The surface this nanobody covers is a mostly helical patch on a hydrolase from an unclassified Nitrosopumilus. Two helical stretches present aromatic and leucine side chains edged by charged ones, and a short acidic loop joins them.

Target sequence: MVPEEEIIEAQKQVIGILFEVVKRFQANSDLDDEYFRLLANEQDGGRLGEILKERKENAGIIGRLLEQLET

Starting nanobody: QVQLQESGGGLVQPGGSLRLSCAASGRTFDDYLMSWFRQAPGKEREFVAVARRGNSKTFYADSVQGRFTVSRDDAKNTVYLQMNSLKPEDTAVYYCAIKDDYSPSVNWDYWGQGTQVTVSA

Predicted starting complex, target first:
């Protein structure tokens, strides 16, 4: 039997994790918008490589955060 | 190697519609983009539309936004371009292209031979 305070604290932690997941998904959505504009205009100043790296980093962070929810 | 084959071009009156298809065969990338470009006589090739796998993201040139719809059937490795409200300015050879979604290059890896679209009264 778990005290109510422990339940509330666990819920706050889950909310914080989910908020960070949403932020990372939004960041990747914004990166994709820029990515396709660069492709359409055939522009490459090294920015495509940076976008791909940032998308990968965000996806990795999302994966780790979601694993925390499963434990 | 990937081979791309466009089809569905033709002659149509202004205001009409056409649906282009492009089938990819051979060894494809794990994650790839499929796109449409077009080239009118005496002009540079220009981007028209692109679709990511599963139609999870689509993107259009301003000149065709709202009139053209790109979509994919990934089971067939085929991209479509539904062209509505066609204008004489849409007259061009339409090319299909494919690119590794994880490549940091703006260059497209494989191109089709093109299909002619002519919009004329």
């Amino acid at each position: 039997m778990v005290p109510e305070e422990e339940i509330i604290e666990a819920q706050k932690q889950v909310i914080g994790i989910l908020f960070e997941v949403v932020k990372r998904f939004q960041a990747n959505s914004d990166l994709d918008d820029e990515y396709f504009r660069l492709l359409a205009n055939e522009q490459d100043g090294g920015r495509l490589g940076e976008i791909l790296k940032e998308r990968k980093e965000n996806a990795g962070i999302i994966g780790r955060l979601l694993e925390q929810l499963e434990t | 190697q990937v081979q791309l084959q466009e089809s569905g071009g033709g002659l149509v009156q202004p205001g009409g519609s056409l649906r282009l298809s492009c089938a990819a065969s051979g060894r494809t990338f794990d994650d790839y983009l499929m796109s449409w470009f077009r080239q009118a006589p005496g002009k540079e090739r220009e981007f028209v539309a692109v679709a990511r796998r599963g139609n999870s993201k689509t993107f259009y040139a301003d000149s065709v936004q709202g009139r053209f719809t790109v979509s994919r059937d990934d089971a067939k490795n085929t991209v479509y371009l539904q062209m509505n409200s066609l204008k004489p300015e849409d007259t061009a050879v339409y090319y299909c292209a494919i690119k590794d979604d994880y490549s940091p290059s703006v260059n497209w890896d494989y191109w089709g031979q093109g299909t002619q679209v002519t919009v004329s009264a």

All structures and binding effects here are model predictions, and experiments might show something different. Residues are numbered sequentially along each chain, without an antibody numbering scheme.

At the start, the binder's CDR2 loop gathers around target F36 and pairs with the acids D32 and D33. Its CDR3 loop runs across target Y35, L39, L48 and L52 and reaches the acidic loop, E42 to D44. Each round makes substitutions in the parent, meaning the best binder design so far.

Problem: In CDR2, F59 rests on target F36, R37 and A40, while S103 in CDR3 grazes target Y35 and L52. Would F59->W with S103->R tighten or loosen the grip on the target?

Solution: Tighten it, by prediction, and this variant becomes the parent. Both new residues keep the old partners, while binder K99 trades packing on target L39 for a hydrogen bond to Y35. The larger ring may cover the helix better, but neither substitution is tested alone.

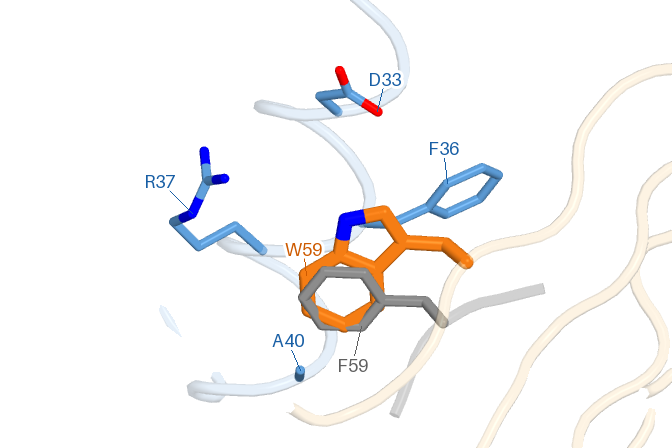
F59->W beside target F36, R37 and A40, with the old side chain gray, the new one orange and target residues blue. The close-ups each come from a single predicted structure, whose polar contacts are dashed; the text counts only contacts that most of the models share.

Problem: K99 in CDR3 now donates a hydrogen bond to target Y35. Would K99->F be a gain or a loss for binding?

Solution: A large predicted loss, so K99 stays. The variant cannot be placed reliably on the target, leaving no contacts to interpret. Phenylalanine cannot supply the hydrogen bond, and its rigid ring may fit poorly where a flexible chain lies.

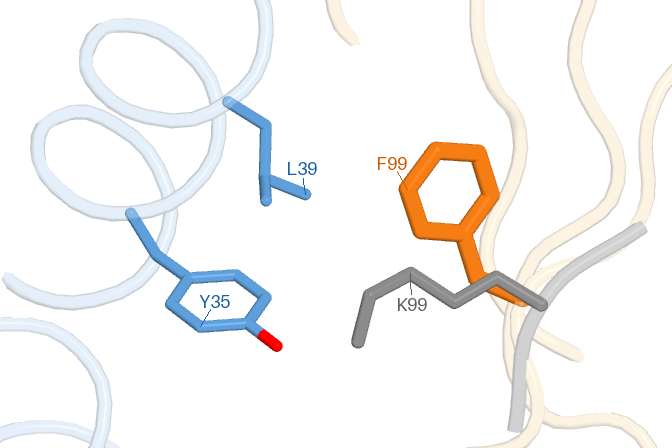
K99->F, laid onto the parent's pose, near target Y35 and L39.

Problem: W59 covers target F36, R37 and A40, and V106 in CDR3 leans on target E42 and Q43. If W59->F and V106->G were made, would binding suffer?

Solution: Yes, it is expected to suffer, and the parent stands. F59 misses target A40, while G106 exchanges side-chain packing for a backbone hydrogen bond to target D44. Both residues shrink, and one new bond probably does not repay the lost packing.

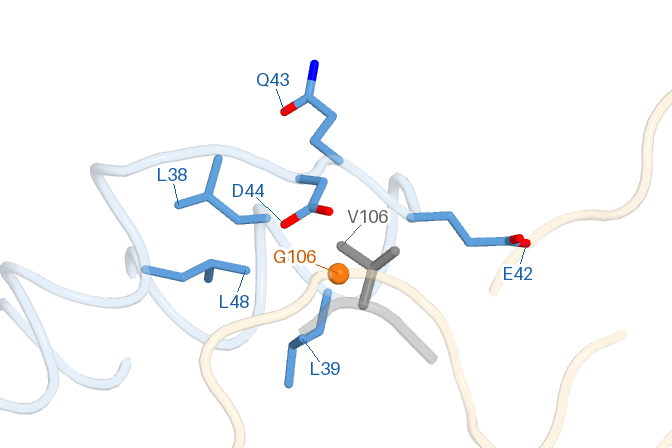
V106->G beside target E42, Q43 and D44.

Problem: Start again from W59 on the target helix and V106 against target E42 and Q43. How does W59->F with V106->P compare with the parent?

Solution: It probably underperforms the parent and is dropped. P106 extends its contacts to target D44 and L48, but F59 again misses A40, and binder K57 loses its hold on target S29 and D32. The shared return to phenylalanine suggests that tryptophan matters, although position 106 changes both times.

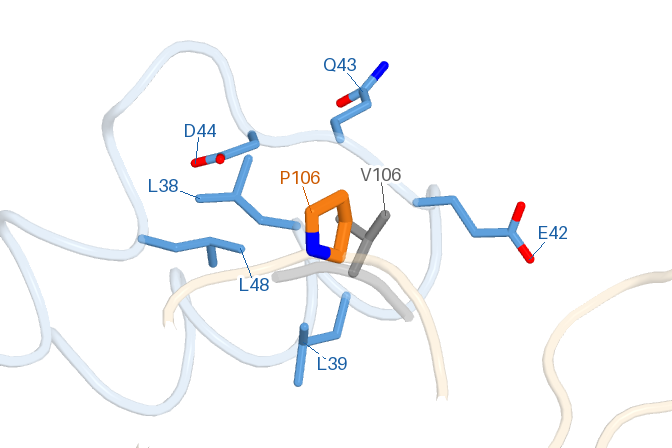
V106->P among target E42, Q43, D44 and L48.

Problem: The binder's R52, in CDR2, forms a salt bridge with target D32 but lies close to the positive target R55. Y102 in CDR3 skims target L52. What verdict describes the binding consequence of R52->M with Y102->F?

Solution: Improvement, as computed, and both are carried forward. M52 packs against target D32 and F36, while F102 only brushes target L52 and R55. Removing repulsion and adding nonpolar contact plausibly outweighs the salt bridge, though the change at 102 may contribute.

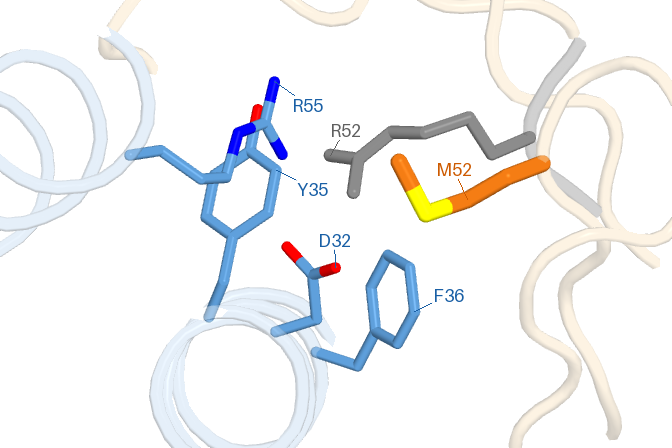
R52->M near target D32, F36 and R55.

Problem: In CDR3, D100 lightly touches target Y35, and R103 grazes target Y35 and L52. Does D100->Y with R103->S show enhanced affinity over the parent?

Solution: No, predicted affinity is diminished, and neither is kept. Y100 finds no lasting partner. S103 makes a backbone hydrogen bond to target Y35, but binder K99 and L33 lose their contacts with that tyrosine. The original pair may help shape the loop despite touching little themselves.

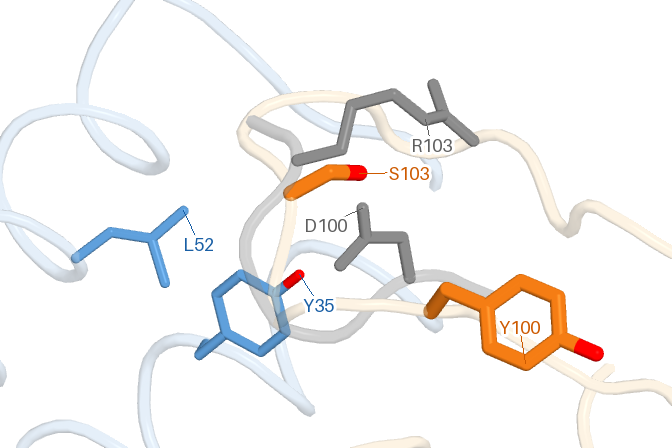
D100->Y and R103->S beside target Y35 and L52.

Problem: F102 makes only glancing contact with target L52 and R55. Would F102->L tighten or loosen the grip?

Solution: Neither, the prediction suggests, so F102 remains. Leucine brushes the same two residues. With so little contact here, an aromatic ring seems to offer no advantage over a smaller nonpolar group.

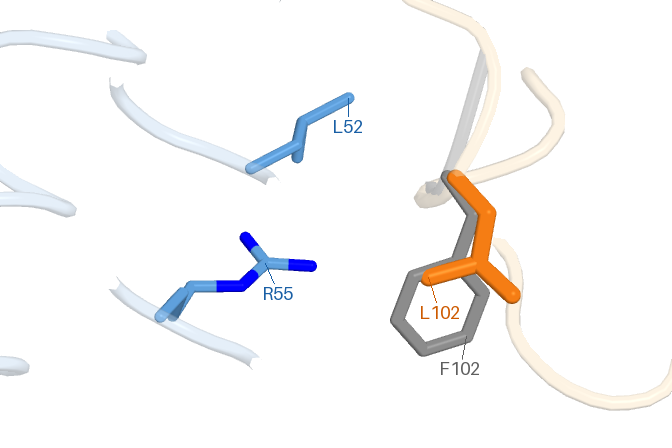
F102->L next to target L52 and R55.

Problem: R103 sits at the margin of target Y35 and L52, and V106 lies against target E42, Q43 and D44. Would R103->L with V106->R be a gain or a loss for binding?

Solution: A large computed loss, and the parent is unchanged. No dependable bound arrangement emerges, so contacts cannot explain it. Arginine might seem suited to an acidic loop, but its length may be hard to accommodate, or losing R103 may do the damage.

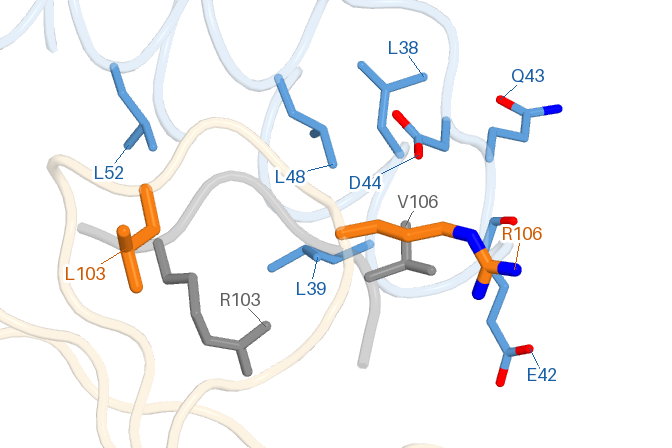
R103->L and V106->R with target E42, Q43, D44 and L52.

Problem: K99 hydrogen-bonds to target Y35 and lies along L39, while F102 skims target L52 and R55. If K99->R and F102->Y were made, would binding suffer?

Solution: Yes, modelled binding suffers, and both are discarded. R99 keeps lysine's contacts, and Y102 packs more widely and hydrogen-bonds to target D32. However, binder M52 leaves that aspartate, and binder L33 and D101 lose contacts with target Y35. The new interactions may displace more useful ones.

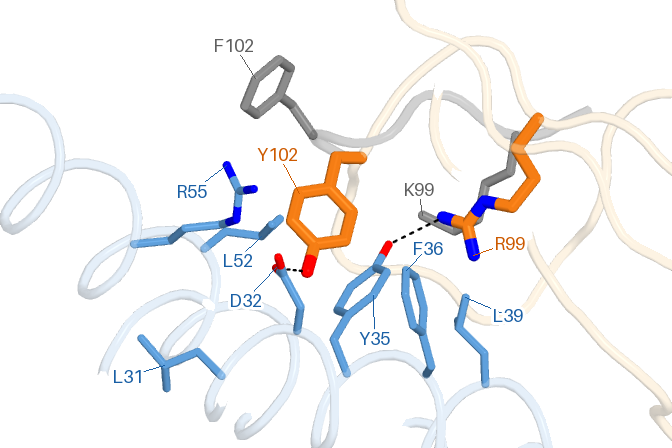
K99->R and F102->Y among target D32, Y35, L39, L52 and R55.

Problem: In CDR3, D101 has a backbone hydrogen bond to target Y35 and a salt bridge with R55, while S105 just reaches target L39, D44 and L48. How does D101->L with S105->Y compare with the parent?

Solution: It probably matches the parent, which is retained. L101 gives up the salt bridge but keeps the backbone bond, and Y105 stays peripheral. The salt bridge appears dispensable, unless the tyrosine compensates.

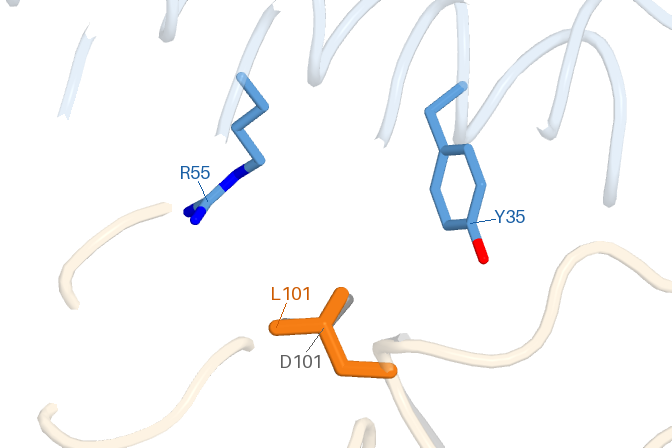
D101->L beside target Y35 and R55.

Problem: D101 engages target Y35 and R55, and P104 in CDR3 nestles against target L48 and L52. What is the binding consequence of D101->M with P104->Y?

Solution: None, as far as the prediction can tell, and the parent stays. M101 keeps the backbone bond and lies along target R55. Y104 holds target L52 but shifts from L48 to G49, and binder R45 gains a salt bridge with target E42. Gains and losses may cancel.

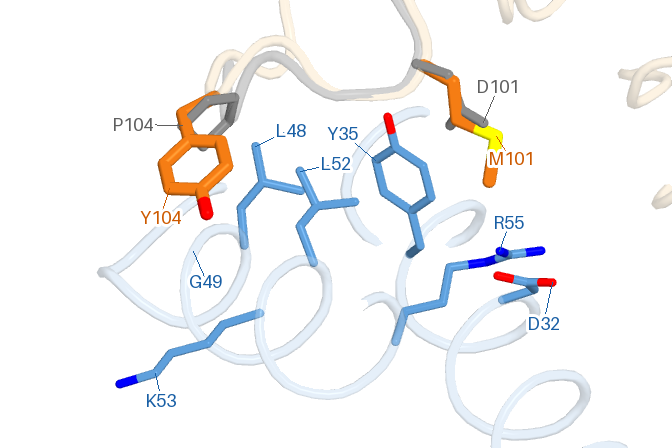
D101->M and P104->Y with target Y35, L48, G49, L52 and R55.

Problem: D101 still has its backbone bond to target Y35 and its salt bridge with target R55. Does D101->Q alone show enhanced affinity over the parent?

Solution: Yes, predicted affinity is enhanced, making this the new parent. Q101 loses the salt bridge and keeps the backbone bond, while binder R103 adds another backbone bond to target Y35. A neutral polar side chain may cost less to withdraw from water than aspartate and let the loop settle better.

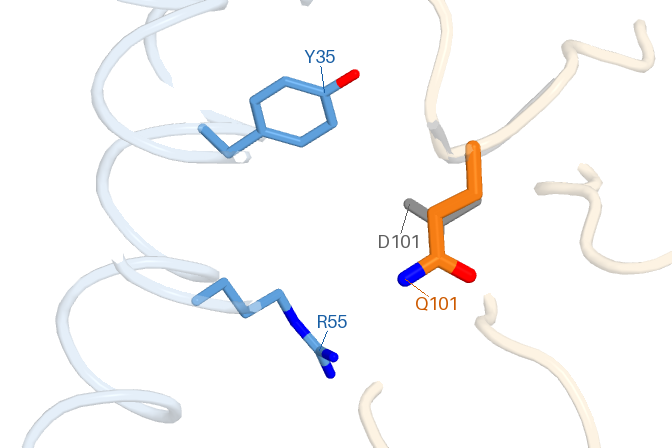
D101->Q near target Y35 and R55.

Problem: P104 touches both L48 and L52 on the target. Would P104->L tighten or loosen the grip?

Solution: Loosen it, according to the model, so proline stays. L104 contacts only target L48, and binder R103 loses its backbone bond to target Y35. Being nonpolar seems insufficient here, perhaps because proline's ring also restrains the loop.

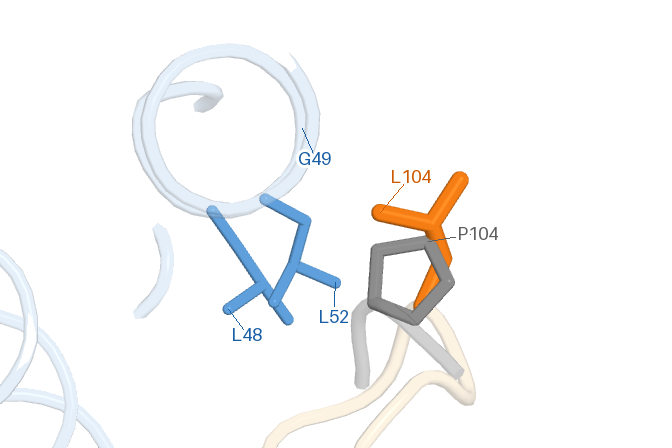
P104->L against target L48, G49 and L52.

Problem: V50 in CDR2 touches target F36, and P104 rests on the two target leucines. Would V50->T with P104->N be a gain or a loss for binding?

Solution: A predicted loss, and neither is adopted. T50 still meets target F36, but N104 hardly reaches target L48, G49 and L52, and binder R103's backbone bond disappears. Both substitutions put polar groups against nonpolar surface, though the contacts point more toward position 104.

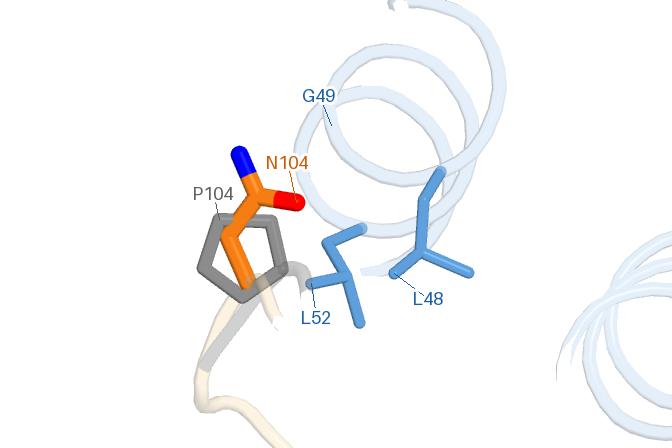
P104->N facing target L48, G49 and L52.

Problem: W59 now spans target D33, F36, R37 and A40, while V106 meets target E42 and Q43. If W59->G and V106->L were made, would binding suffer?

Solution: Yes, computed binding suffers, and the parent holds. L106 adds contacts with target L39, D44 and L48, but G59 retains only a trace of contact with target F36. Removing the broad ring probably costs more than leucine can recover.

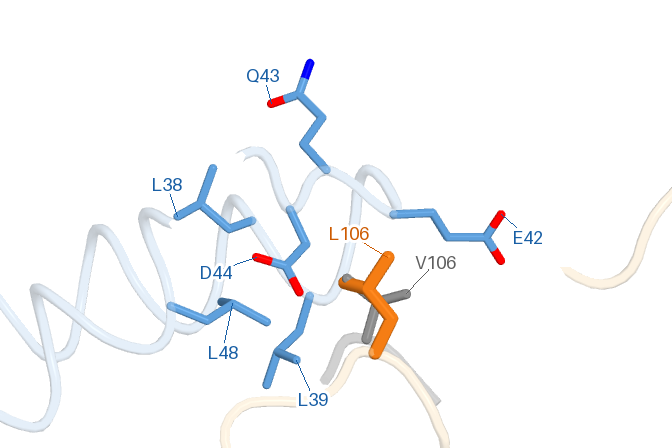
V106->L among target L39, E42, Q43, D44 and L48.

Problem: W59 covers the target helix around F36, and P104 sits on target L48 and L52. How does W59->L with P104->R compare with the parent?

Solution: It probably underperforms by a wide margin and is set aside. L59 keeps only target F36 and R37, while R104 touches target G49 in place of the leucines. Weakening the packing on both helical stretches at once could explain the size of the drop.

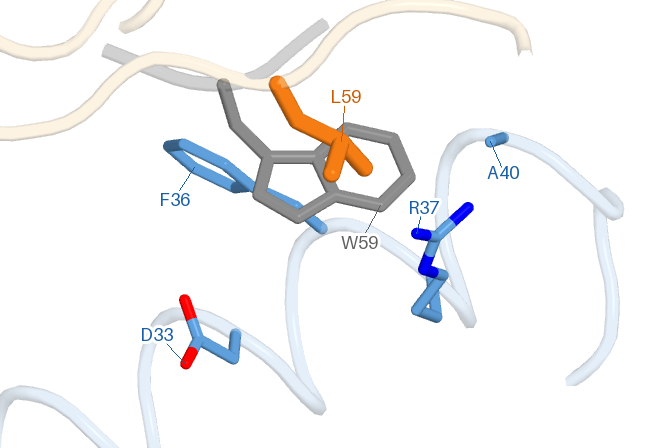
W59->L over target D33, F36, R37 and A40.

Problem: With P104 still on target L48 and L52, what verdict describes the binding consequence of P104->M?

Solution: Decline, in the prediction, and P104 is kept. Methionine meets target G49 instead of either leucine, and binder R103 again loses its backbone bond to target Y35. This single substitution supports the idea that proline's compact shape suits the spot.

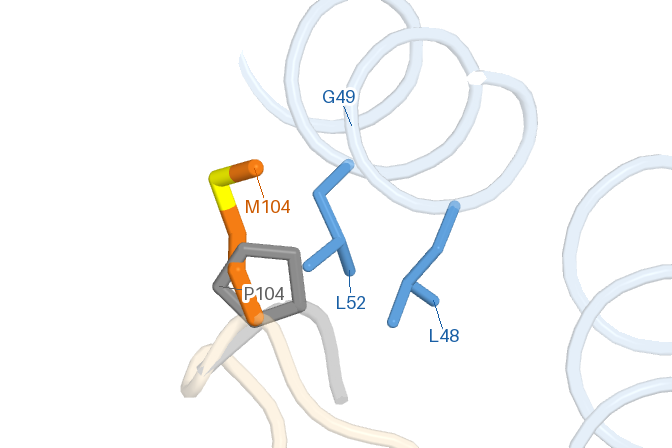
P104->M beside target L48, G49 and L52.

Problem: S105 grazes target L39, D44 and L48, and V106 leans on target E42 and Q43. Does S105->D with V106->I show enhanced affinity over the parent?

Solution: No, modelled affinity is comparable, and the parent remains. D105 is as peripheral as serine, I106 packs only against target E42, and binder K99 loses its hydrogen bond to target Y35. Position 105 seems permissive, and isoleucine may pass because it branches like valine.

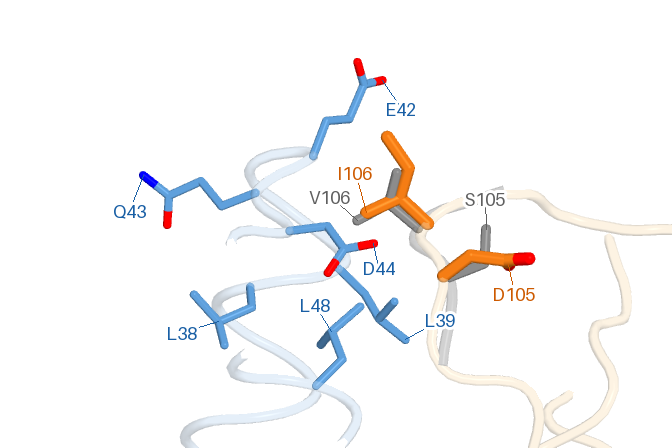
S105->D and V106->I near target L39, E42, Q43 and D44.

Problem: Q101 makes a backbone bond to target Y35, and P104 contacts target L48 and L52. Would Q101->K with P104->Y tighten or loosen the grip?

Solution: Loosen it greatly, by prediction, so neither is kept. K101 preserves the backbone bond but brings a positive charge near target R55. Y104 lies on target G49 and L52, and binder R103's backbone bond is lost. Because Y104 is tolerated alongside M101, repulsion is a likely contributor, although the two rounds have different parents.

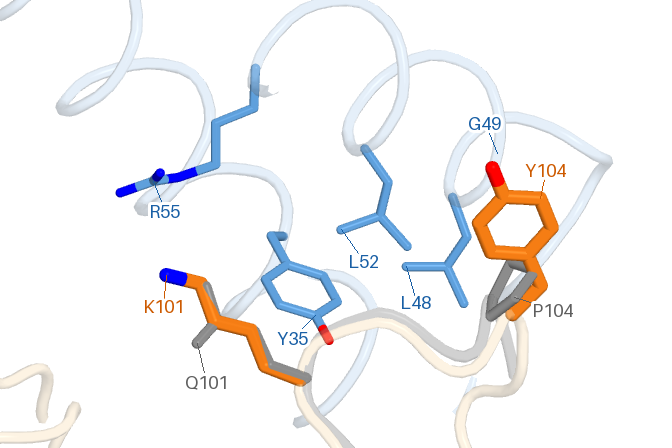
Q101->K and P104->Y with target Y35, G49, L52 and R55.

The best design overall carries F59->W, S103->R, R52->M, Y102->F and D101->Q. Its predicted binding is far better than that of the starting nanobody, with moderate confidence in the modelled interface.

Final nanobody: QVQLQESGGGLVQPGGSLRLSCAASGRTFDDYLMSWFRQAPGKEREFVAVAMRGNSKTWYADSVQGRFTVSRDDAKNTVYLQMNSLKPEDTAVYYCAIKDQFRPSVNWDYWGQGTQVTVSA

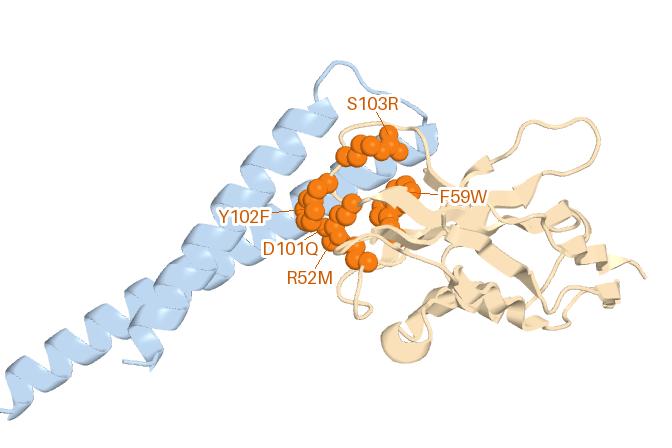
The final complex, with the target pale blue, the binder pale orange and side chains that differ from the start as orange spheres.

What does this target want from a binder? Around target F36, the predictions favor broad nonpolar cover from binder L33, V50, M52 and W59, with binder K57 pairing with target D33 at the edge. Every variant that shrinks W59 fares worse, though each carries a second substitution.

Around target Y35, they favor hydrogen bonds from CDR3: lysine at 99, neutral glutamine at 101 and arginine at 103, the last two through backbone bonds. Toward the target's L48, L52 and acidic loop, they favor compact shapes, with proline at binder position 104 and valine or isoleucine at 106. Positions 102 and 105 touch lightly and allow some variety.

The predictions argue against phenylalanine at 99, leucine or methionine at 104, and leucine at 103 combined with arginine at 106. More tentatively, they favor keeping positive charge at binder positions 52 and 101 away from target R55.